A nanobody against a Bacteroidota thiol-disulfide isomerase

The nanobody covers a patch of this thiol-disulfide isomerase where a helix runs into a loop carrying acidic side chains, next to a group of aromatic residues drawn from several loops. The structures and binding changes described here are all computed, with nothing measured in the lab.

Target sequence: MKLLSIFFLSFFLSGNTWVLDINQAESVAKENHKYILINFSGSDWCGPCIRTHKEIFEKEAFENYADKNLVLVRADFPRLKKNQLPTEQLKKNNELAVKYNPEGDFPLTVLTDEDGKVIKEWKGFPNCSSEDFVKQVTDAIR

Starting nanobody: DVQLQESGGGLVQAGGSLRLSCAASGSVDSLNAIGWWRQAPGKEREFVARILGGDLGALADSVKGRFTISIDSAENTLALQMNRLKPEDTAVYYCFASSRGSYWGQGTQVTVSS

Backbone model:
Amino acid sequence: MKLLSIFFLSFFLSGNTWVLDINQAESVAKENHKYILINFSGSDWCGPCIRTHKEIFEKEAFENYADKNLVLVRADFPRLKKNQLPTEQLKKNNELAVKYNPEGDFPLTVLTDEDGKVIKEWKGFPNCSSEDFVKQVTDAIR
Amino acid sequence: DVQLQESGGGLVQAGGSLRLSCAASGSVDSLNAIGWWRQAPGKEREFVARILGGDLGALADSVKGRFTISIDSAENTLALQMNRLKPEDTAVYYCFASSRGSYWGQGTQVTVSS
């Protein structure tokens, strides 16, 4: 087995944590002086949402940047009965969408400061590489 | 493309009620979202209410407890029941839908007099 395979396995086991509660995310962001990235997704019906996760969020460039600089918030809206979220969690996701995704775009990715003030939005698949997405985030913060 | 047509606007005294309807050209149950935005003179459009995925309703804080949003699947229409109307509810009300893109009706005027 090549050394690259060992590194890939280690990296996969240390993947980013996505927070499910915006209030928790804001507290963590304030304590650690991080920005917040919110992603609205339809995990079992939205092809562009799945693509965004695979091509941007699951790539090393984004994962390394996010680990140091972002608190990641996931707001999922599954449609299949077998994937239904707990009622309380779905209510939280719906309330978050009223604030940040009132038009119901899927996917929608929103960058905020630690107080939840919107800095930048990406409607749909960002149509760029993970490296370019990180550059867009760093440019928007500057 | 989704075509949207609003109806039910008009003049009403404060404390009164109105019911807006929105007819859609496609199945409302297949949309990502369908709902209502409003625009008062000199202001940006603001969110009022929407239904997400056909059954997840949400209302803006300013209208909670006064407005109710619903879908009539048999009639393929969206409704907004507006109760205890206030002068600040005066606006053009737009039906909107989200699918592959955003689609807007032409708007219906609601005027609430004191």

Residues are numbered sequentially along each chain, not by an antibody scheme. In the starting design, the binder's CDR1 places N32 against the target's W45. In CDR2, L52 lies against target F77 and F106, L56 rests on target F77, L90 and N94, and both R50 and the backbone of G57 hydrogen-bond to that same N94. The framework takes part too, with W37 on the target's P102 and E103, and F47 on its V98 and P102. In CDR3, F96 meets target E103, and S98 hydrogen-bonds to the backbone of target G104. Every replacement is in the binder, and each variant is built on and compared with the working design, the best one so far.

The first variant combines N32M and L52I, and predicted affinity falls sharply. Both positions face aromatic rings on the target, W45 for N32 and F77 and F106 for L52. Methionine and isoleucine are reasonable partners for such rings in general, but the variant cannot be placed reliably on the target, so there are no new contacts to show which replacement is responsible.

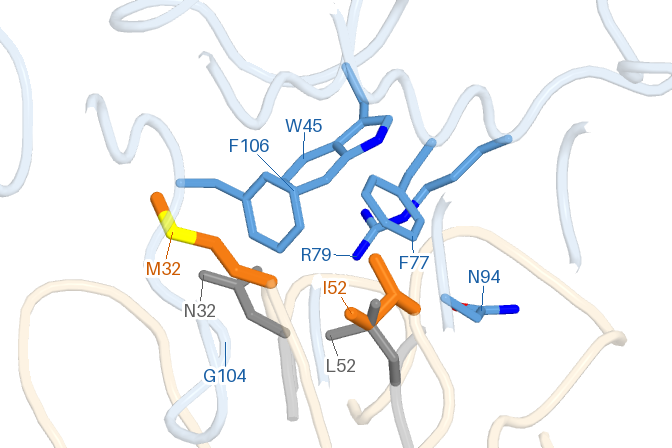
N32M and L52I near target W45, F77 and F106, with old side chains gray, new ones orange and target residues blue. Here and below, any dashes link polar atoms that lie close in one sampled model; the text counts only contacts that most of the models share.

L52V with S98A also comes out far behind in the prediction. Valine shortens the side chain that reaches target F77 and F106, while alanine removes the hydroxyl available to bond with the backbone of target G104. No dependable complex emerges, and either loss could be the cause.

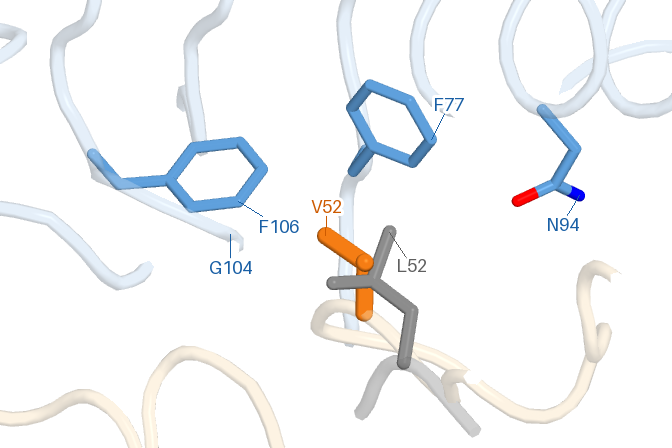
L52V with target F77, N94, G104 and F106.

S102Y, on its own, is predicted to improve binding. The CDR3 serine only grazes target E103 and D105, whereas tyrosine lies against both and hydrogen-bonds to D105. Its ring probably supplies surface that serine lacks while carrying a hydroxyl out to the acidic group. There is a cost in CDR2, where R50 and G57 lose their bonds to target N94 and L56 leaves target F77. This variant becomes the working design.

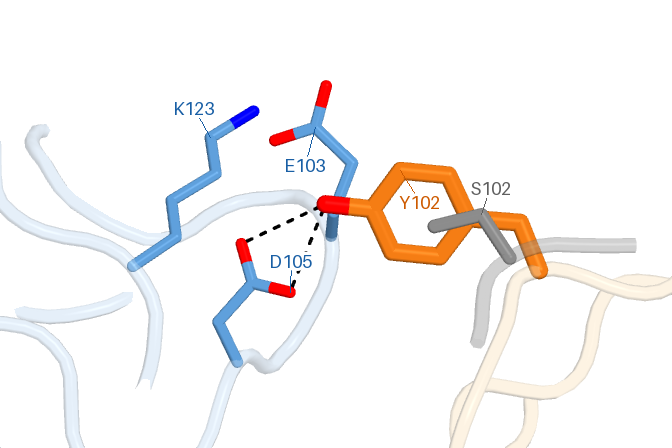
S102Y with target E103, D105 and K123.

With A33Y and R50W together, predicted affinity drops steeply. In the working design, binder A33 just reaches target E103 and G104, and binder R50 rests on A97 in the target helix. Two large rings may crowd this part of the interface, although the variant yields no trustworthy arrangement in which to check that.

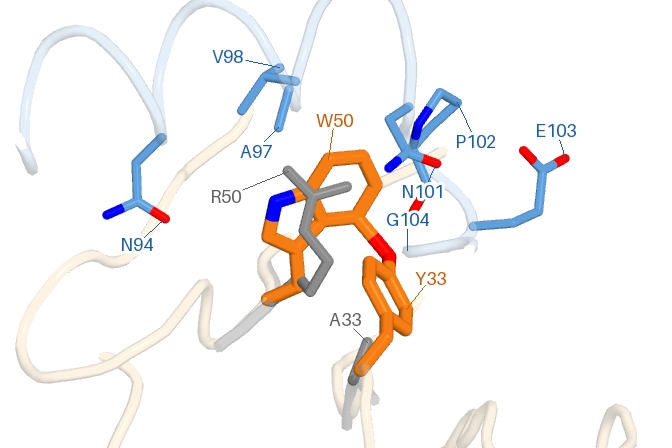
R50W and A33Y laid onto the earlier design's pose, near target A97, E103 and G104.

Pairing L31M with R50K is predicted to impair binding severely. Binder L31 bonds to target R79 through its backbone, which methionine could in principle still do. Lysine keeps the charge of R50 beside target A97 but lacks its flat, branched guanidinium group. That makes R50K a plausible suspect, but the complex is unresolved and the effects cannot be separated.

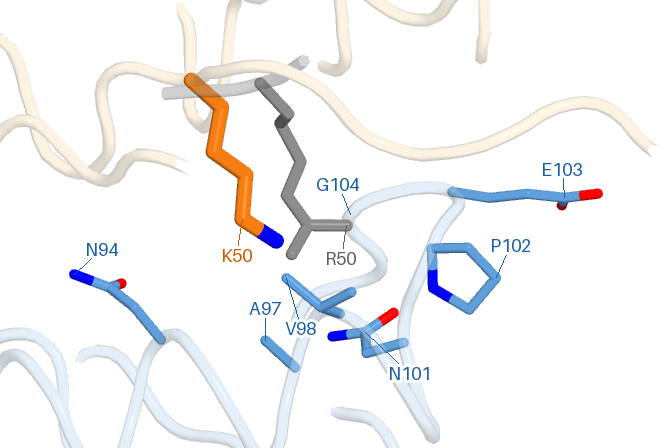
R50K near target N94, A97 and V98.

The CDR1 pair D29N and N32T comes out behind in the prediction. Binder D29 brushes target R79, and the neutral asparagine keeps no lasting contact. Binder N32 lies against target W45 and F106, while threonine retains only F106. Binder S98 also loses its bond to the backbone of target G104. Together these losses probably account for the decline.

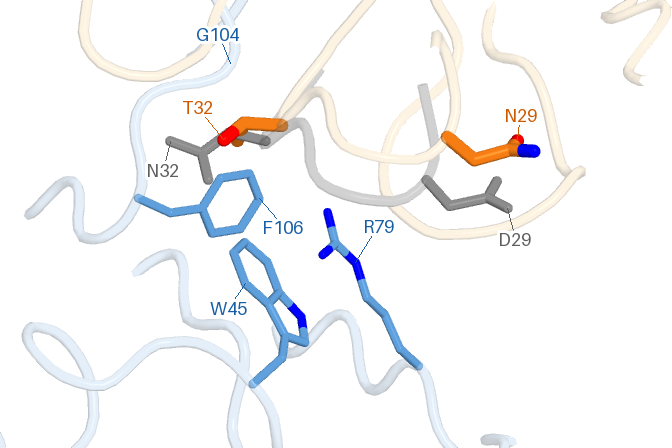
N32T and D29N with target W45, R79, G104 and F106.

G54A leaves predicted affinity essentially unchanged. The glycine makes glancing contact with target P78, and the alanine settles against target L90. There seems to be room for a methyl group here, but the new contact brings no clear benefit, and the working design keeps its glycine.

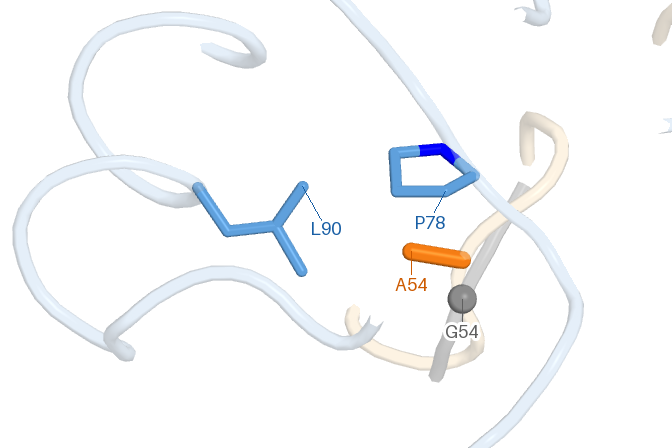
G54A with target P78 and L90.

Predicted affinity falls a long way with D29S and Y102I, and the binder has no well-defined placement. Serine removes a charge that only skims target R79. Isoleucine removes the ring lying on target E103 and D105, along with the hydroxyl that can bond to D105. The latter looks like the greater loss, though this variant does not isolate it.

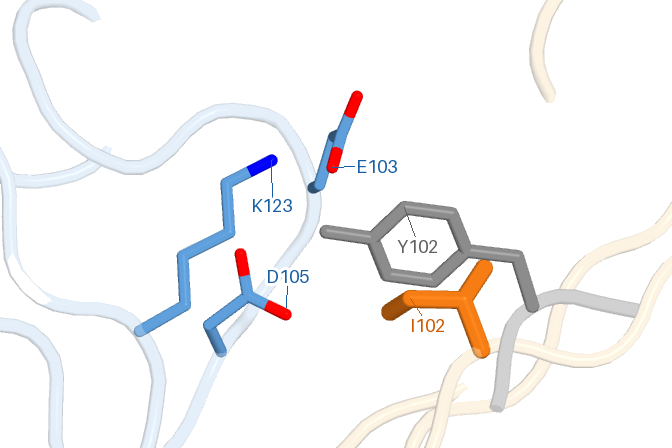
Y102I with target E103, D105 and K123.

The variant carrying L56G and S98G comes out far behind in the prediction. At this stage binder L56 lies on L90 and K91 of the target helix, and binder S98 bonds to the backbone of target E103 and G104. Glycine strips away both side chains and may also loosen both loops, which could explain why no convincing complex forms.

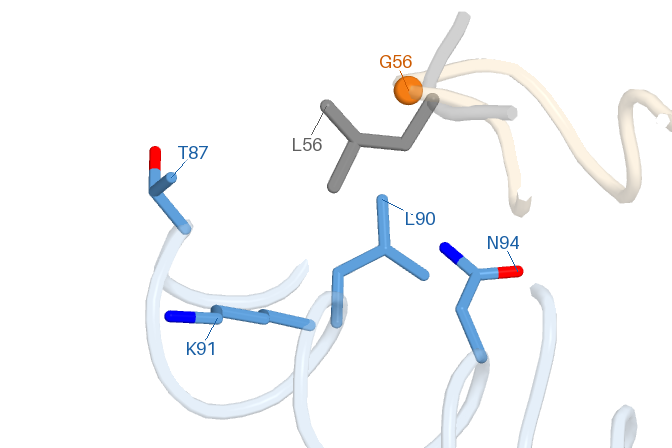
L56G with target T87, L90, K91 and N94.

S98L together with Y102M is predicted to impair binding greatly. Both original CDR3 residues offer hydroxyls to the target loop running from E103 to D105, and both replacements are nonpolar. The new contacts cannot be read with confidence, but hydrophobic bulk seems a poor substitute for hydrogen bonding along this stretch.

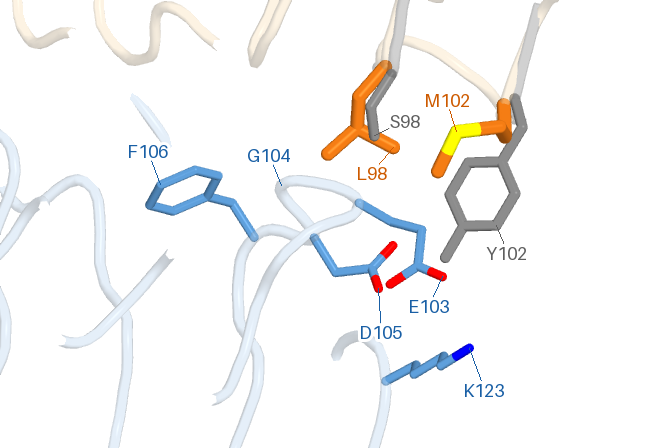
Y102M and S98L laid onto the earlier design's pose, near target E103, G104, D105 and K123.

With S98L alone, predicted affinity again falls sharply. The binder loses its defined position even with Y102 intact, so this replacement is enough to produce a setback like the previous one. Leucine's side chain cannot bond to the backbone of target E103 and G104, and it may be too large for so close an approach.

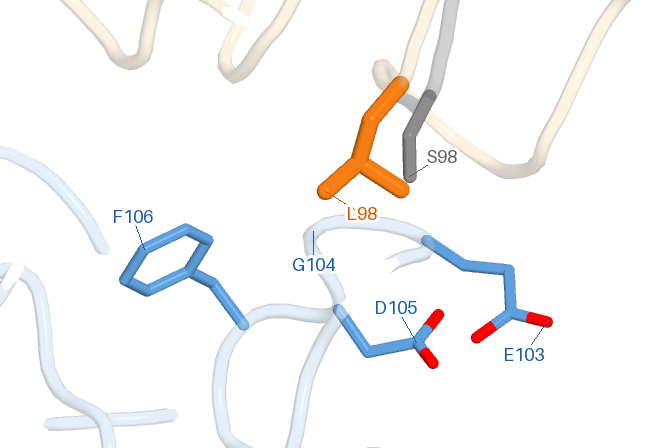
S98L laid onto the earlier design's pose, with target E103, G104, D105 and F106.

The single replacement G53E puts the variant far behind in the prediction. This CDR2 glycine lightly touches target R79, so one might expect glutamate to form a salt bridge, yet no reliable complex appears. The old contact does not explain the result. One possibility is that a carboxylate is costly to bury near the target's W45.

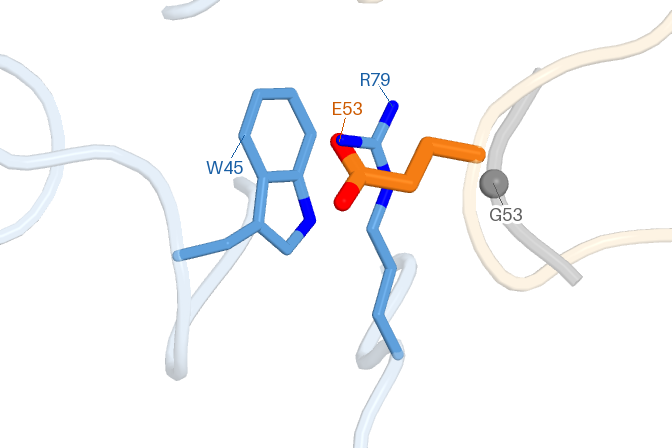
G53E laid onto the earlier design's pose, with target W45 and R79.

R50K with G54D is predicted to impair binding heavily. Lysine again replaces the arginine on target A97, and aspartate brings a charge close to target P78, where alanine was tolerated. Both variants containing R50K lack a settled binding mode, which adds to the suspicion against it, though each carries another replacement.

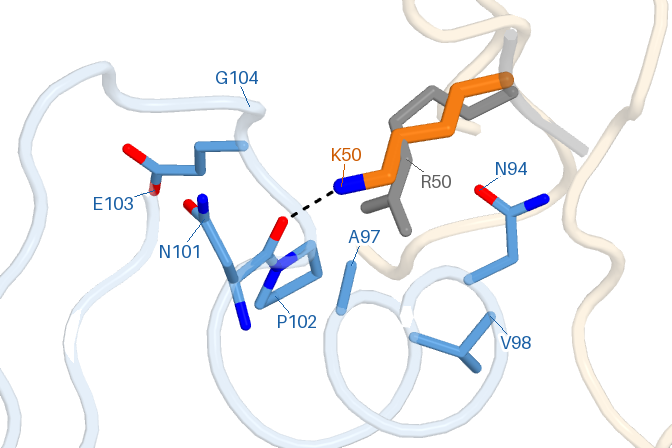
R50K with target N94, A97, V98 and N101 through G104.

For L56T combined with S98D, predicted affinity drops steeply and the placement is uncertain. Threonine offers less hydrophobic surface to target L90 and K91. Aspartate replaces a hydrogen-bond donor beside the target backbone with a negative charge near target E103 and D105. Weaker packing and charge repulsion could both contribute.

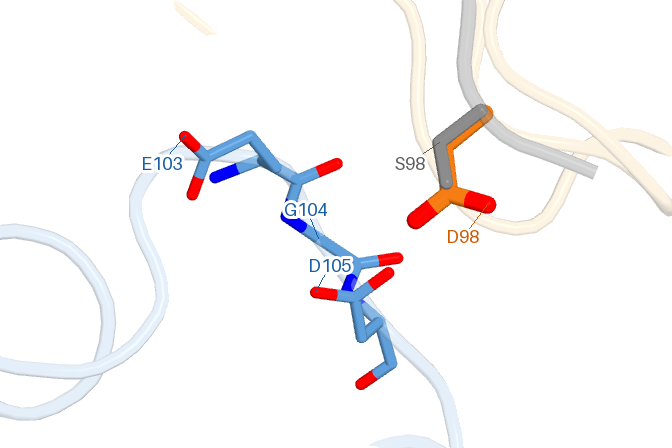
S98D laid onto the earlier design's pose, with target E103, G104 and D105.

R50Y and G53E together come out far behind in the prediction. Tyrosine replaces the arginine resting on target A97, glutamate replaces the glycine beside target R79, and no credible complex results. Since G53E does this by itself, we learn little about tyrosine at position 50.

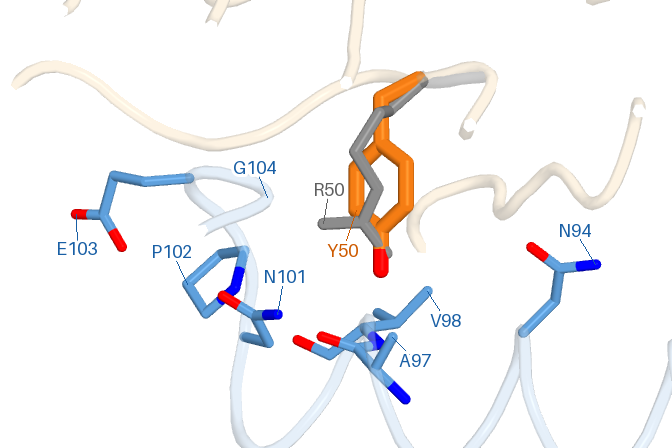
R50Y laid onto the earlier design's pose, near target N94, A97 and V98.

S30N with Y102P is predicted to impair binding severely. Binder position 30 has no persistent contact before or after. Proline gives up everything the tyrosine did at target E103 and D105, and binder S98 loses its bond to target G104. The contacts therefore point toward Y102P, perhaps partly because proline constrains the CDR3 backbone.

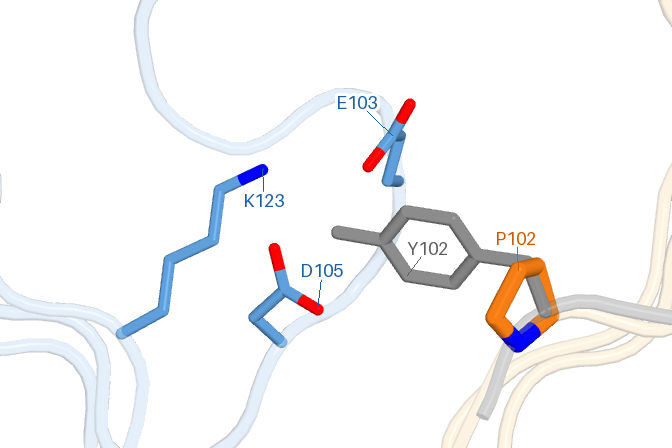
Y102P with target E103, D105 and K123.

With the adjacent replacements G57K and A58G, predicted affinity rises. Binder G57 has no stable contact in the working design, whereas K57 hydrogen-bonds to target N94 through its backbone. Position 58 only skims target N94 and V98 either way. Nearby, binder R50 regains its bond to N94 and L56 returns to target F77 and N94, although binder L31 loses its bond to target R79. This suggests that CDR2 reseats on the helix, with no sign of a salt bridge from the lysine. Neither replacement can take sole credit, and both join S102Y in the working design.

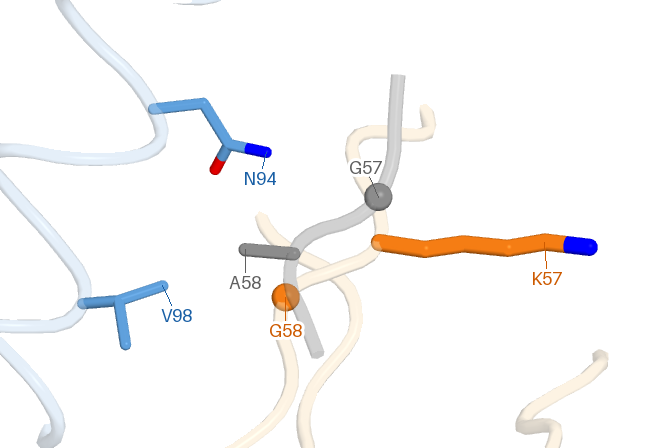
A58G and G57K with target N94 and V98.

D29S with G53L comes out far ahead in the prediction. Binder position 29 has no sustained contact as either aspartate or serine. At position 53, a glycine that merely brushes target R79 gives way to a leucine nestled against target W45, F77 and F106, and binder N32 gains a hydrogen bond to the backbone of target G104. Covering these rings with a nonpolar side chain is the likeliest source of the gain, and such a setting would also explain why glutamate fared badly. G53L is not tested alone, however, and both replacements are kept.

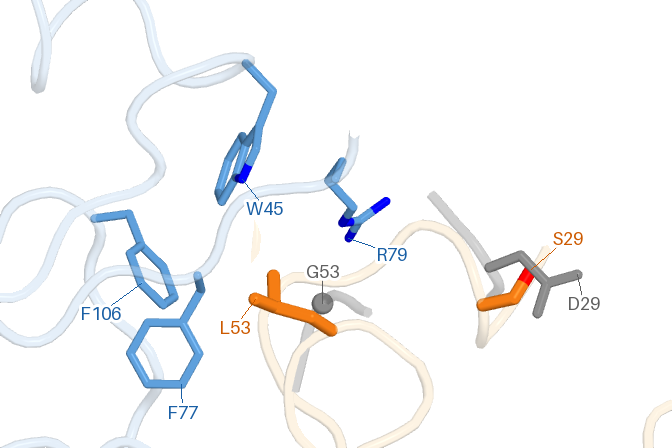
G53L and D29S with target W45, F77, R79 and F106.

That variant is the best design overall, carrying D29S, G53L, G57K, A58G and S102Y. Its predicted binding is far better than that of the start, and its interface is modelled with confidence.

Final nanobody: DVQLQESGGGLVQAGGSLRLSCAASGSVSSLNAIGWWRQAPGKEREFVARILLGDLKGLADSVKGRFTISIDSAENTLALQMNRLKPEDTAVYYCFASSRGYYWGQGTQVTVSS

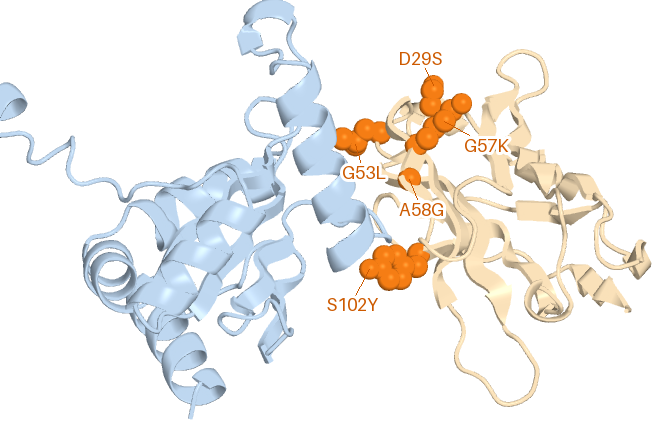
The whole final complex, with the target pale blue, the binder pale orange and side chains that differ from the start as orange spheres.

The predictions favor a binder that matches each part of this surface in kind. Over the target's W45, F77 and F106, and on toward L90, they favor hydrophobic CDR2 side chains, here leucines at 52, 53 and 56. At the helix they favor a loop that lets binder R50 and the backbone at 57 hydrogen-bond to target N94, as it does with K57 and G58. Binder W37, F47 and F96 supply aromatic packing across target V98, P102 and E103, though these positions were never varied.

Along the target's acidic loop, the preference is for hydrogen-bonding side chains: asparagine at binder position 32 and a small serine at 98 for the backbone of target G104 and E103, and tyrosine at 102, which in the final complex lies on target E103 and D105 and bonds to D105 and K123. The clearest things to avoid are glutamate at binder position 53 and leucine at 98. Every variant that replaced binder N32, R50, L52, L56 or Y102 also fell behind, always with a second replacement present, so the predictions favor keeping those residues, with less certainty about each one individually.